Client: An arginine on this target, a Caulobacteraceae protein of the peptidase inhibitor I78 family, meets both chains of my antibody Fv.

The target is: MSADQCGAAELQYLIGKPRTEIPVPLHPGKRRVVCSTCAVTMDFAADRQTVVFDTDTGLIQSVKCG

The starting design is: VH: QVQLVQSGAEVKKPGASVKVSCKASGYTFTGFAINWVRQAPGQGLEWMGWISPLSGKTNYAQKVQGRVTMTADTSTSTAYMDLRSLRSDDTAVYYCARSLGYYSDYYHYGMNVWGQGTTVTVSS VL: DIVMTQTPLSLSVTPGQPASISCKSSQSLLYEGGFSLLYWYLQKPGQPPQLLIYEVKWRDSGVPDRFSGSGSGTDFTLKISRVEAEDVGIYYCMQSLSTPHTFGQGTKVEIK

Backbone model:
Amino acid sequence: MSADQCGAAELQYLIGKPRTEIPVPLHPGKRRVVCSTCAVTMDFAADRQTVVFDTDTGLIQSVKCG
Amino acid sequence: QVQLVQSGAEVKKPGASVKVSCKASGYTFTGFAINWVRQAPGQGLEWMGWISPLSGKTNYAQKVQGRVTMTADTSTSTAYMDLRSLRSDDTAVYYCARSLGYYSDYYHYGMNVWGQGTTVTVSS
Amino acid sequence: DIVMTQTPLSLSVTPGQPASISCKSSQSLLYEGGFSLLYWYLQKPGQPPQLLIYEVKWRDSGVPDRFSGSGSGTDFTLKISRVEAEDVGIYYCMQSLSTPHTFGQGTKVEIK
């Protein structure tokens, strides 16, 4: 089903690290960085990186396309 | 470990130029912008500008616009700040600092890793 | 330019007592995603500044939990629940919403 159209595989090393360690993308454009309790839109964009961090700790929980 | 190491202290006469280096290690150099911040003796912190090592794009504070050039050498992971036409009120400690960069831009975020500082003294 | 105003400019604190520093910005620091672009730095004597708190309330790695940040819009506060000798130095707030990025005047914290 999902191909990695957003480059999420290259960012999995970030899981468990603070969001201050996320590098700028090589191709600026589609990324959203949201807290785990934040409201997000329900739309899906295969080429957008969605980075979720824990609201309390600031540590990255997941990096996925969508 | 993420580290920024700066070149040594400089003493200059008014009208001269100074070029301070900032060597980065422990992270992907092109993934984060480098800011330059200075602090005159006994004074607070003054942001001078930033450079993106990825694109070469720069943004300079208006106060130093026209006298400053910031560059980055990705082959050596080193940023440079060149300040020309020095005046006595340019006497300060000059810091490089790595920006945060977790969105699609890095123009709007703070700094988390600082160099040790480079003292520049401008005296007649 | 966004003006950052800190109060007080100086604090003398008995070890173990709390400290509170106010930072007010001349305009809202709210940015995309609902985060305010307000940062707290500590400059210990003879050292470069170090990041304590990013985007109002998140502690940087290694920062003790006695440091906390709060606020929104234009009014922000840094609190130290129990001041220790190693907390001595000058505290700065900084905004990054617009260029030039600007710092508050600093708050000197001393032990006494």

Consultant: That is target R19, numbering sequentially along each chain, the antibody's included. It forms a salt bridge with light-chain E55 and lies against heavy-chain Y102 and light-chain Y54 and W58. Every structure and binding effect we discuss is predicted by computation, not measured.

Client: Call the best design at each point the baseline. What does heavy-chain F32Y do?

Consultant: It is predicted to bind far worse. This CDR-H1 phenylalanine rests against target E21, I22 and P23. There may be no room for an added hydroxyl, but the variant has no reliable structure to confirm that.

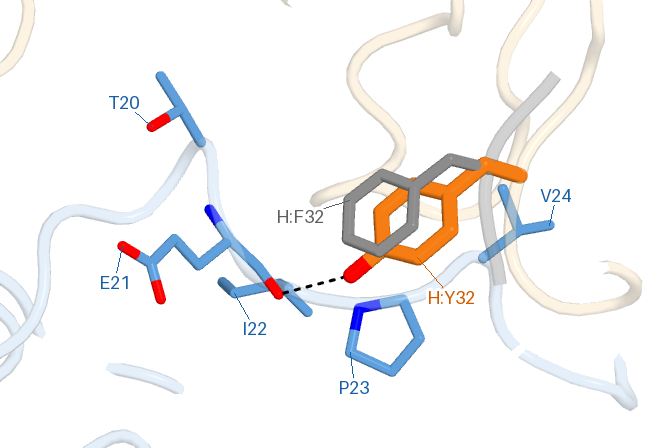
Heavy-chain F32Y beside target T20 to V24, with the old side chain gray, the new one orange and target residues blue. Dashes in these pictures mark polar contacts in a single prediction; some don't hold up in repeat predictions, and the text doesn't count them.

Client: And heavy-chain Y103N, in CDR-H3?

Consultant: Computed binding stays about level, so the baseline stands. Tyrosine leans on target V33, while asparagine only grazes target V24, P25 and R31. The ring's contact seems dispensable.

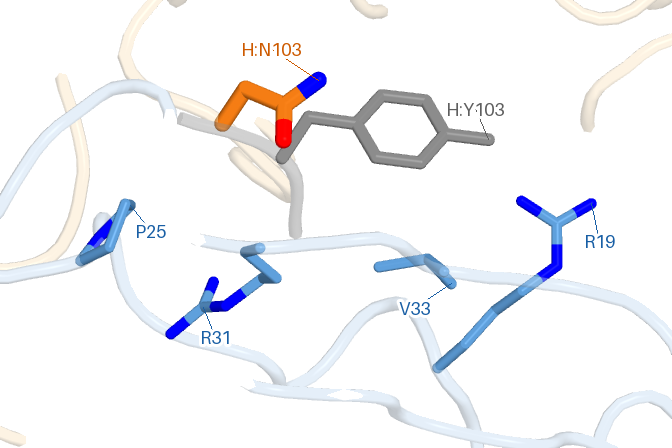
Heavy-chain Y103N with target R19, P25, R31 and V33.

Client: What about heavy-chain L100R, in the same loop?

Consultant: That is a predicted loss. Leucine sits against target T20, and the arginine cannot be placed with confidence. A positive charge so near target R19 may be unwelcome.

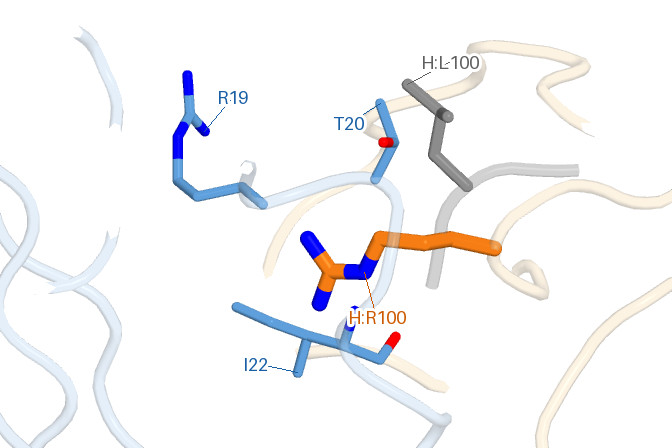
Heavy-chain L100R with target R19, T20 and I22.

Client: Next door, heavy-chain G101L?

Consultant: Computed binding goes down. Glycine lightly brushes target I22, P23, V24 and R31. Leucine could crowd that space or restrict the loop's backbone, though the variant's binding geometry is uncertain.

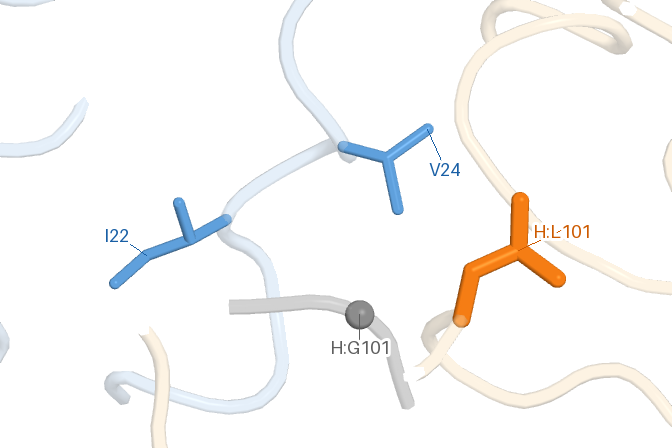
Heavy-chain G101L, overlaid on the baseline's pose, with target I22 and V24.

Client: How does heavy-chain L100P fare?

Consultant: It is predicted to bind better and becomes the baseline. Proline keeps the contact with target T20. Meanwhile, heavy-chain N112 settles against that threonine and hydrogen-bonds to its backbone, and heavy-chain Y103 bonds to the backbone of target V33. Proline's rigidity may help by shaping CDR-H3.

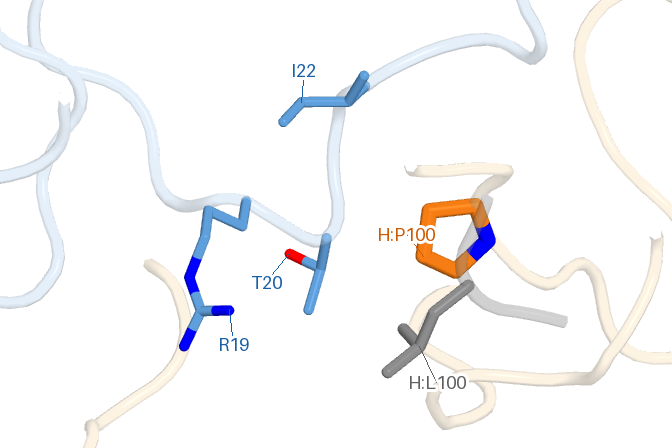
Heavy-chain L100P with target R19, T20 and I22.

Client: On top of that, heavy-chain N112L?

Consultant: The variant is predicted to bind worse. This CDR-H3 asparagine hydrogen-bonds to target E21 and the backbone of target T20. Leucine still touches the threonine but has no amide for those bonds, a likely cause of the loss. Light-chain D60 also lets go of target T20.

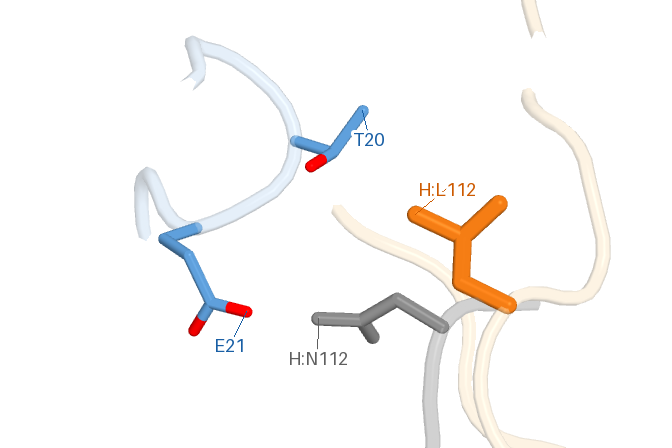
Heavy-chain N112L with target T20 and E21.

Client: What happens with light-chain W58F, in CDR-L2?

Consultant: A predicted loss. Tryptophan spans target R19, F53, T57 and G58 and hydrogen-bonds to the backbone of target T55. Phenylalanine, smaller and without a ring NH, retains only target T57 and G58. Heavy-chain contacts with target R31 and V33 go too, so an aromatic ring alone appears insufficient.

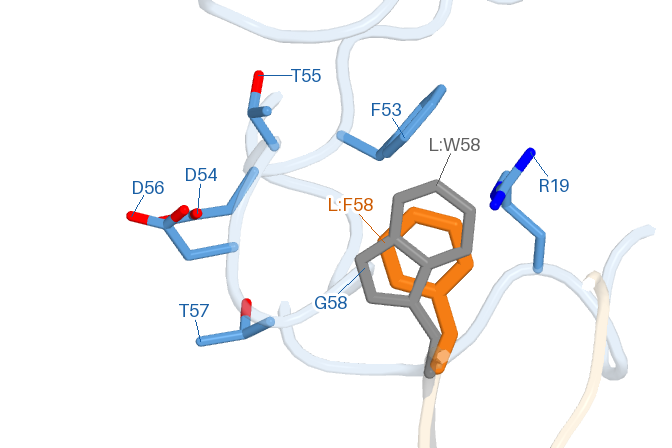
Light-chain W58F with target R19 and F53 to G58.

Client: And heavy-chain P100Y?

Consultant: Computed binding goes up sharply, and this is the new baseline. Tyrosine holds target T20 as proline does, and also reaches target R19. Heavy-chain Y102 gains a hydrogen bond to that arginine and, with light-chain F35, takes over target V33 from heavy-chain Y103. Aromatic rings pair well with arginine, which may explain the gain together with these shifts.

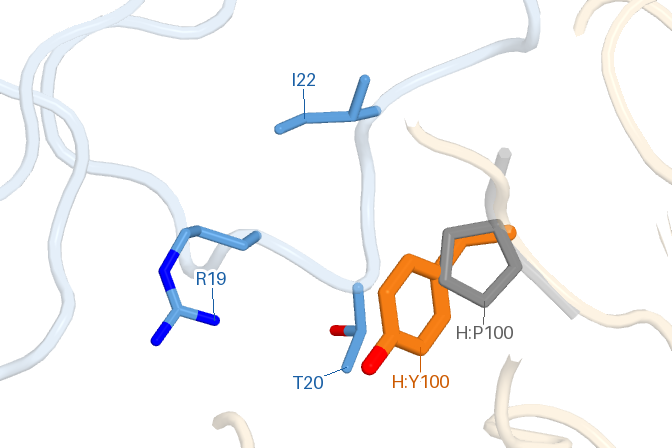
Heavy-chain P100Y with target R19, T20 and I22.

Client: What does light-chain E55W give?

Consultant: A large predicted loss. The change removes the CDR-L2 carboxylate that pairs with target R19 and puts a bulky, neutral ring there. No dependable structure emerges, so lost charge and crowding both remain possible causes.

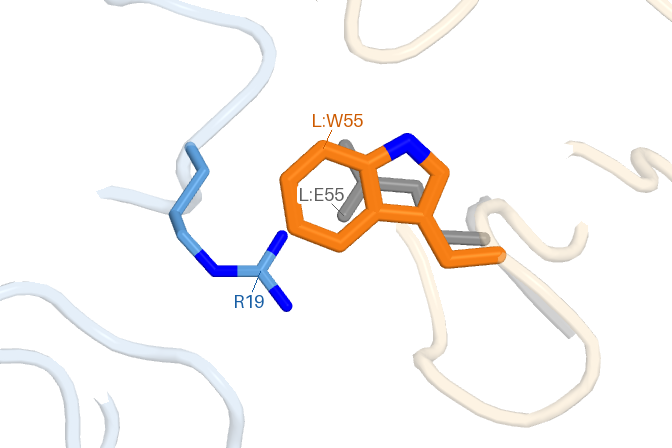
Light-chain E55W, overlaid on the baseline's pose, with target R19.

Client: Back in CDR-H3, heavy-chain Y102G?

Consultant: It is predicted to bind worse. Tyrosine lies against target R19, I22 and V33 and hydrogen-bonds to the arginine. Glycine preserves only the backbone hydrogen bond to target R31, and light-chain F35 loses target V33. The backbone alone apparently cannot do this position's job.

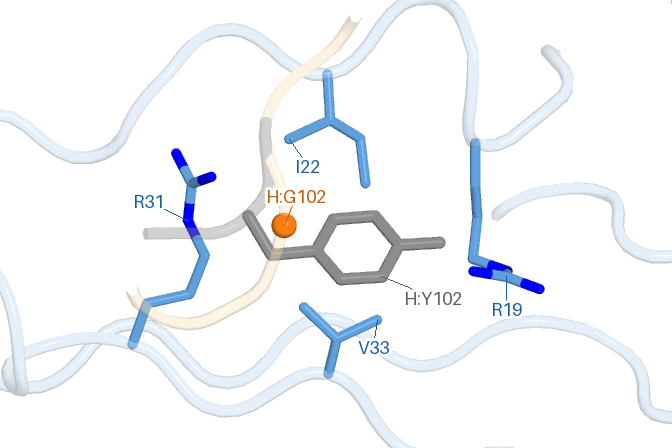
Heavy-chain Y102G with target R19, I22, R31 and V33.

Client: How about heavy-chain Y100G?

Consultant: Computed binding goes down steeply. In place of a ring against target R19 and T20, glycine merely skims target T20, I22 and V24. Heavy-chain Y102 also loses target R19 and I22, suggesting that one tyrosine positions the other. Heavy-chain Y109 picks up those target residues, without making up the difference.

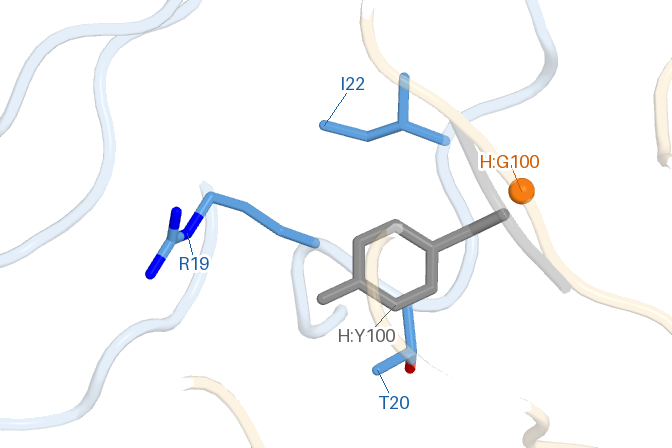
Heavy-chain Y100G with target R19, T20 and I22.

Client: And light-chain Y54V, in the framework?

Consultant: That variant is predicted to bind far worse. Tyrosine covers target P18, R19 and T20 and hydrogen-bonds to the backbone at target R19 and G58. Valine, short and nonpolar, reaches only target T20. The effect seems to spread across chains, since heavy-chain Y100 loses target R19 and heavy-chain G101 loses its backbone bond with target I22.

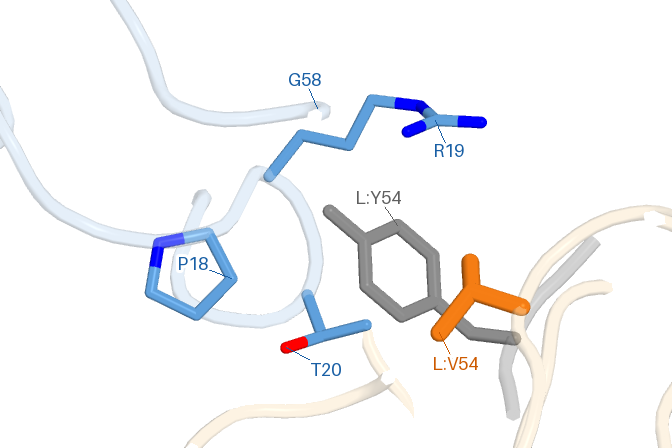
Light-chain Y54V with target P18, R19, T20 and G58.

Client: What about heavy-chain S104A?

Consultant: Predicted binding is essentially unchanged, and the change is not kept. Serine and alanine both just graze target P25, so this CDR-H3 hydroxyl probably contributes little.

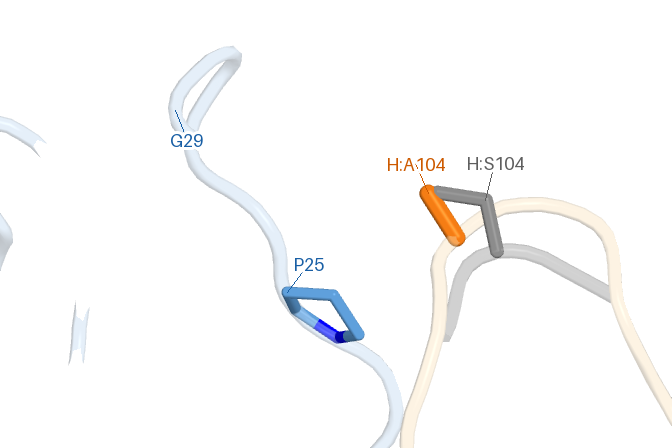
Heavy-chain S104A with target P25 and G29.

Client: How does light-chain Y54L fare?

Consultant: It brings a large predicted loss. Leucine touches target R19 but gives up target P18 and T20 and the tyrosine's hydrogen bonds. Heavy-chain Y100, G101 and N112 lose contacts as well. Taken with valine, this suggests that hydrophobicity cannot replace the ring's reach and hydroxyl.

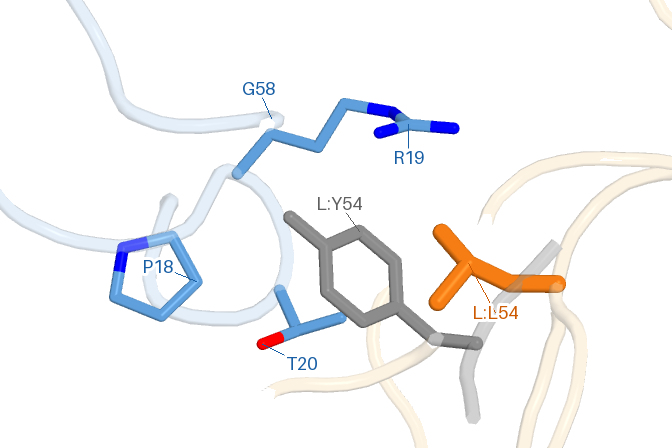
Light-chain Y54L with target P18, R19, T20 and G58.

Client: And heavy-chain Y102V?

Consultant: Computed binding goes far down. Valine keeps target V33 and the backbone bond to target R31 but, like glycine, misses target R19 and I22, probably the costly part. The contacts do not explain why its loss is larger than glycine's.

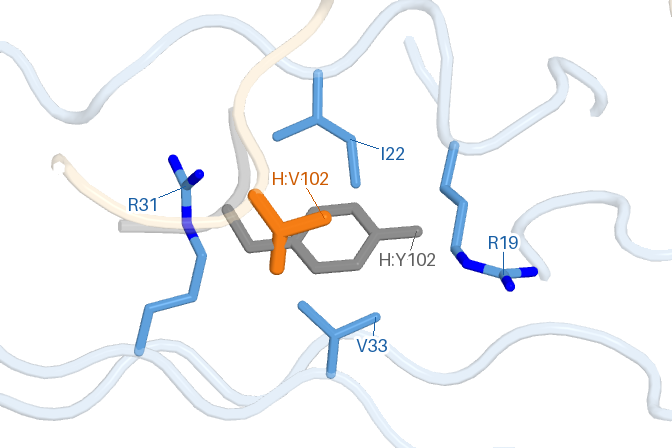
Heavy-chain Y102V with target R19, I22, R31 and V33.

Client: What does light-chain W58S do?

Consultant: It is predicted to bind far worse. Serine hydrogen-bonds to target R19, but tryptophan's broad coverage and its bond to the target T55 backbone vanish, and heavy-chain Y100, G101 and N112 again lose contacts. Phenylalanine's milder loss fits the idea that ring area matters here.

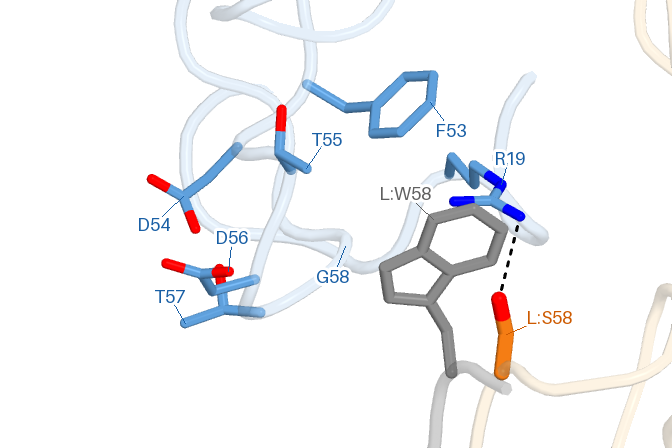
Light-chain W58S with target R19 and F53 to G58.

Client: And heavy-chain Y106L, in CDR-H3?

Consultant: Computed binding holds roughly steady, so the baseline stays. Tyrosine only brushes target V24, and leucine makes no lasting contact. Light-chain F35 loses target V33, apparently at little cost.

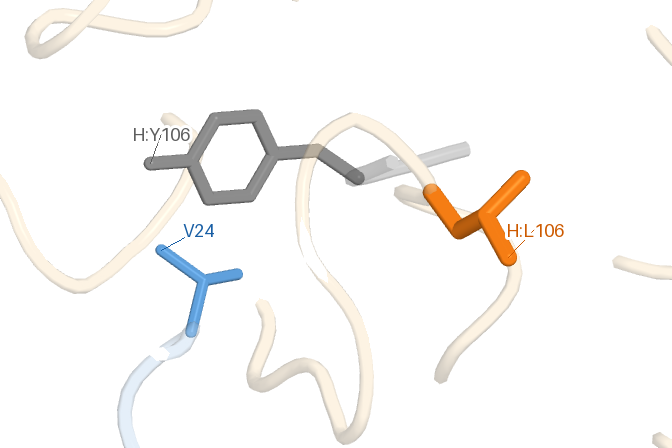
Heavy-chain Y106L with target V24.

Client: Which design comes out best?

Consultant: The one carrying just heavy-chain L100Y, reached by way of proline. It is predicted to bind far better than the start, and its interface is modelled with confidence.

Its sequence is: VH: QVQLVQSGAEVKKPGASVKVSCKASGYTFTGFAINWVRQAPGQGLEWMGWISPLSGKTNYAQKVQGRVTMTADTSTSTAYMDLRSLRSDDTAVYYCARSYGYYSDYYHYGMNVWGQGTTVTVSS VL: DIVMTQTPLSLSVTPGQPASISCKSSQSLLYEGGFSLLYWYLQKPGQPPQLLIYEVKWRDSGVPDRFSGSGSGTDFTLKISRVEAEDVGIYYCMQSLSTPHTFGQGTKVEIK

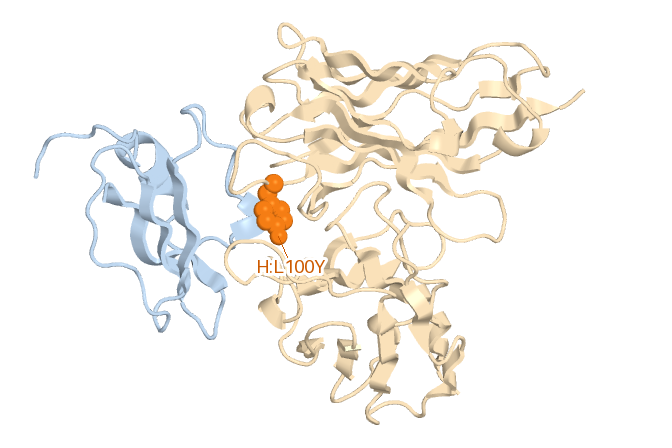
The whole final complex, with the target pale blue, the binder pale orange and the heavy-chain L100Y side chain as orange spheres.

Client: So what does this target want from a binder?

Consultant: The predictions favor surrounding target R19 with aromatic rings and a negative charge. That means tyrosine at heavy-chain 100 and 102 and at light-chain 54, tryptophan at light-chain 58, and glutamate at light-chain 55 for the salt bridge. Most of those rings supply hydrogen bonds as well as surface. Along target T20 to P23, the favored heavy-chain residues are phenylalanine at 32, glycine at 101 and a hydrogen-bonding asparagine at 112.

They argue against shrinking the rings around target R19 or trading its salt bridge for bulk. On the heavy chain, they also disfavor arginine at 100, an added hydroxyl at 32, and leucine at 101 or 112. Heavy-chain 103, 104 and 106 look more forgiving, though each is judged from a single change.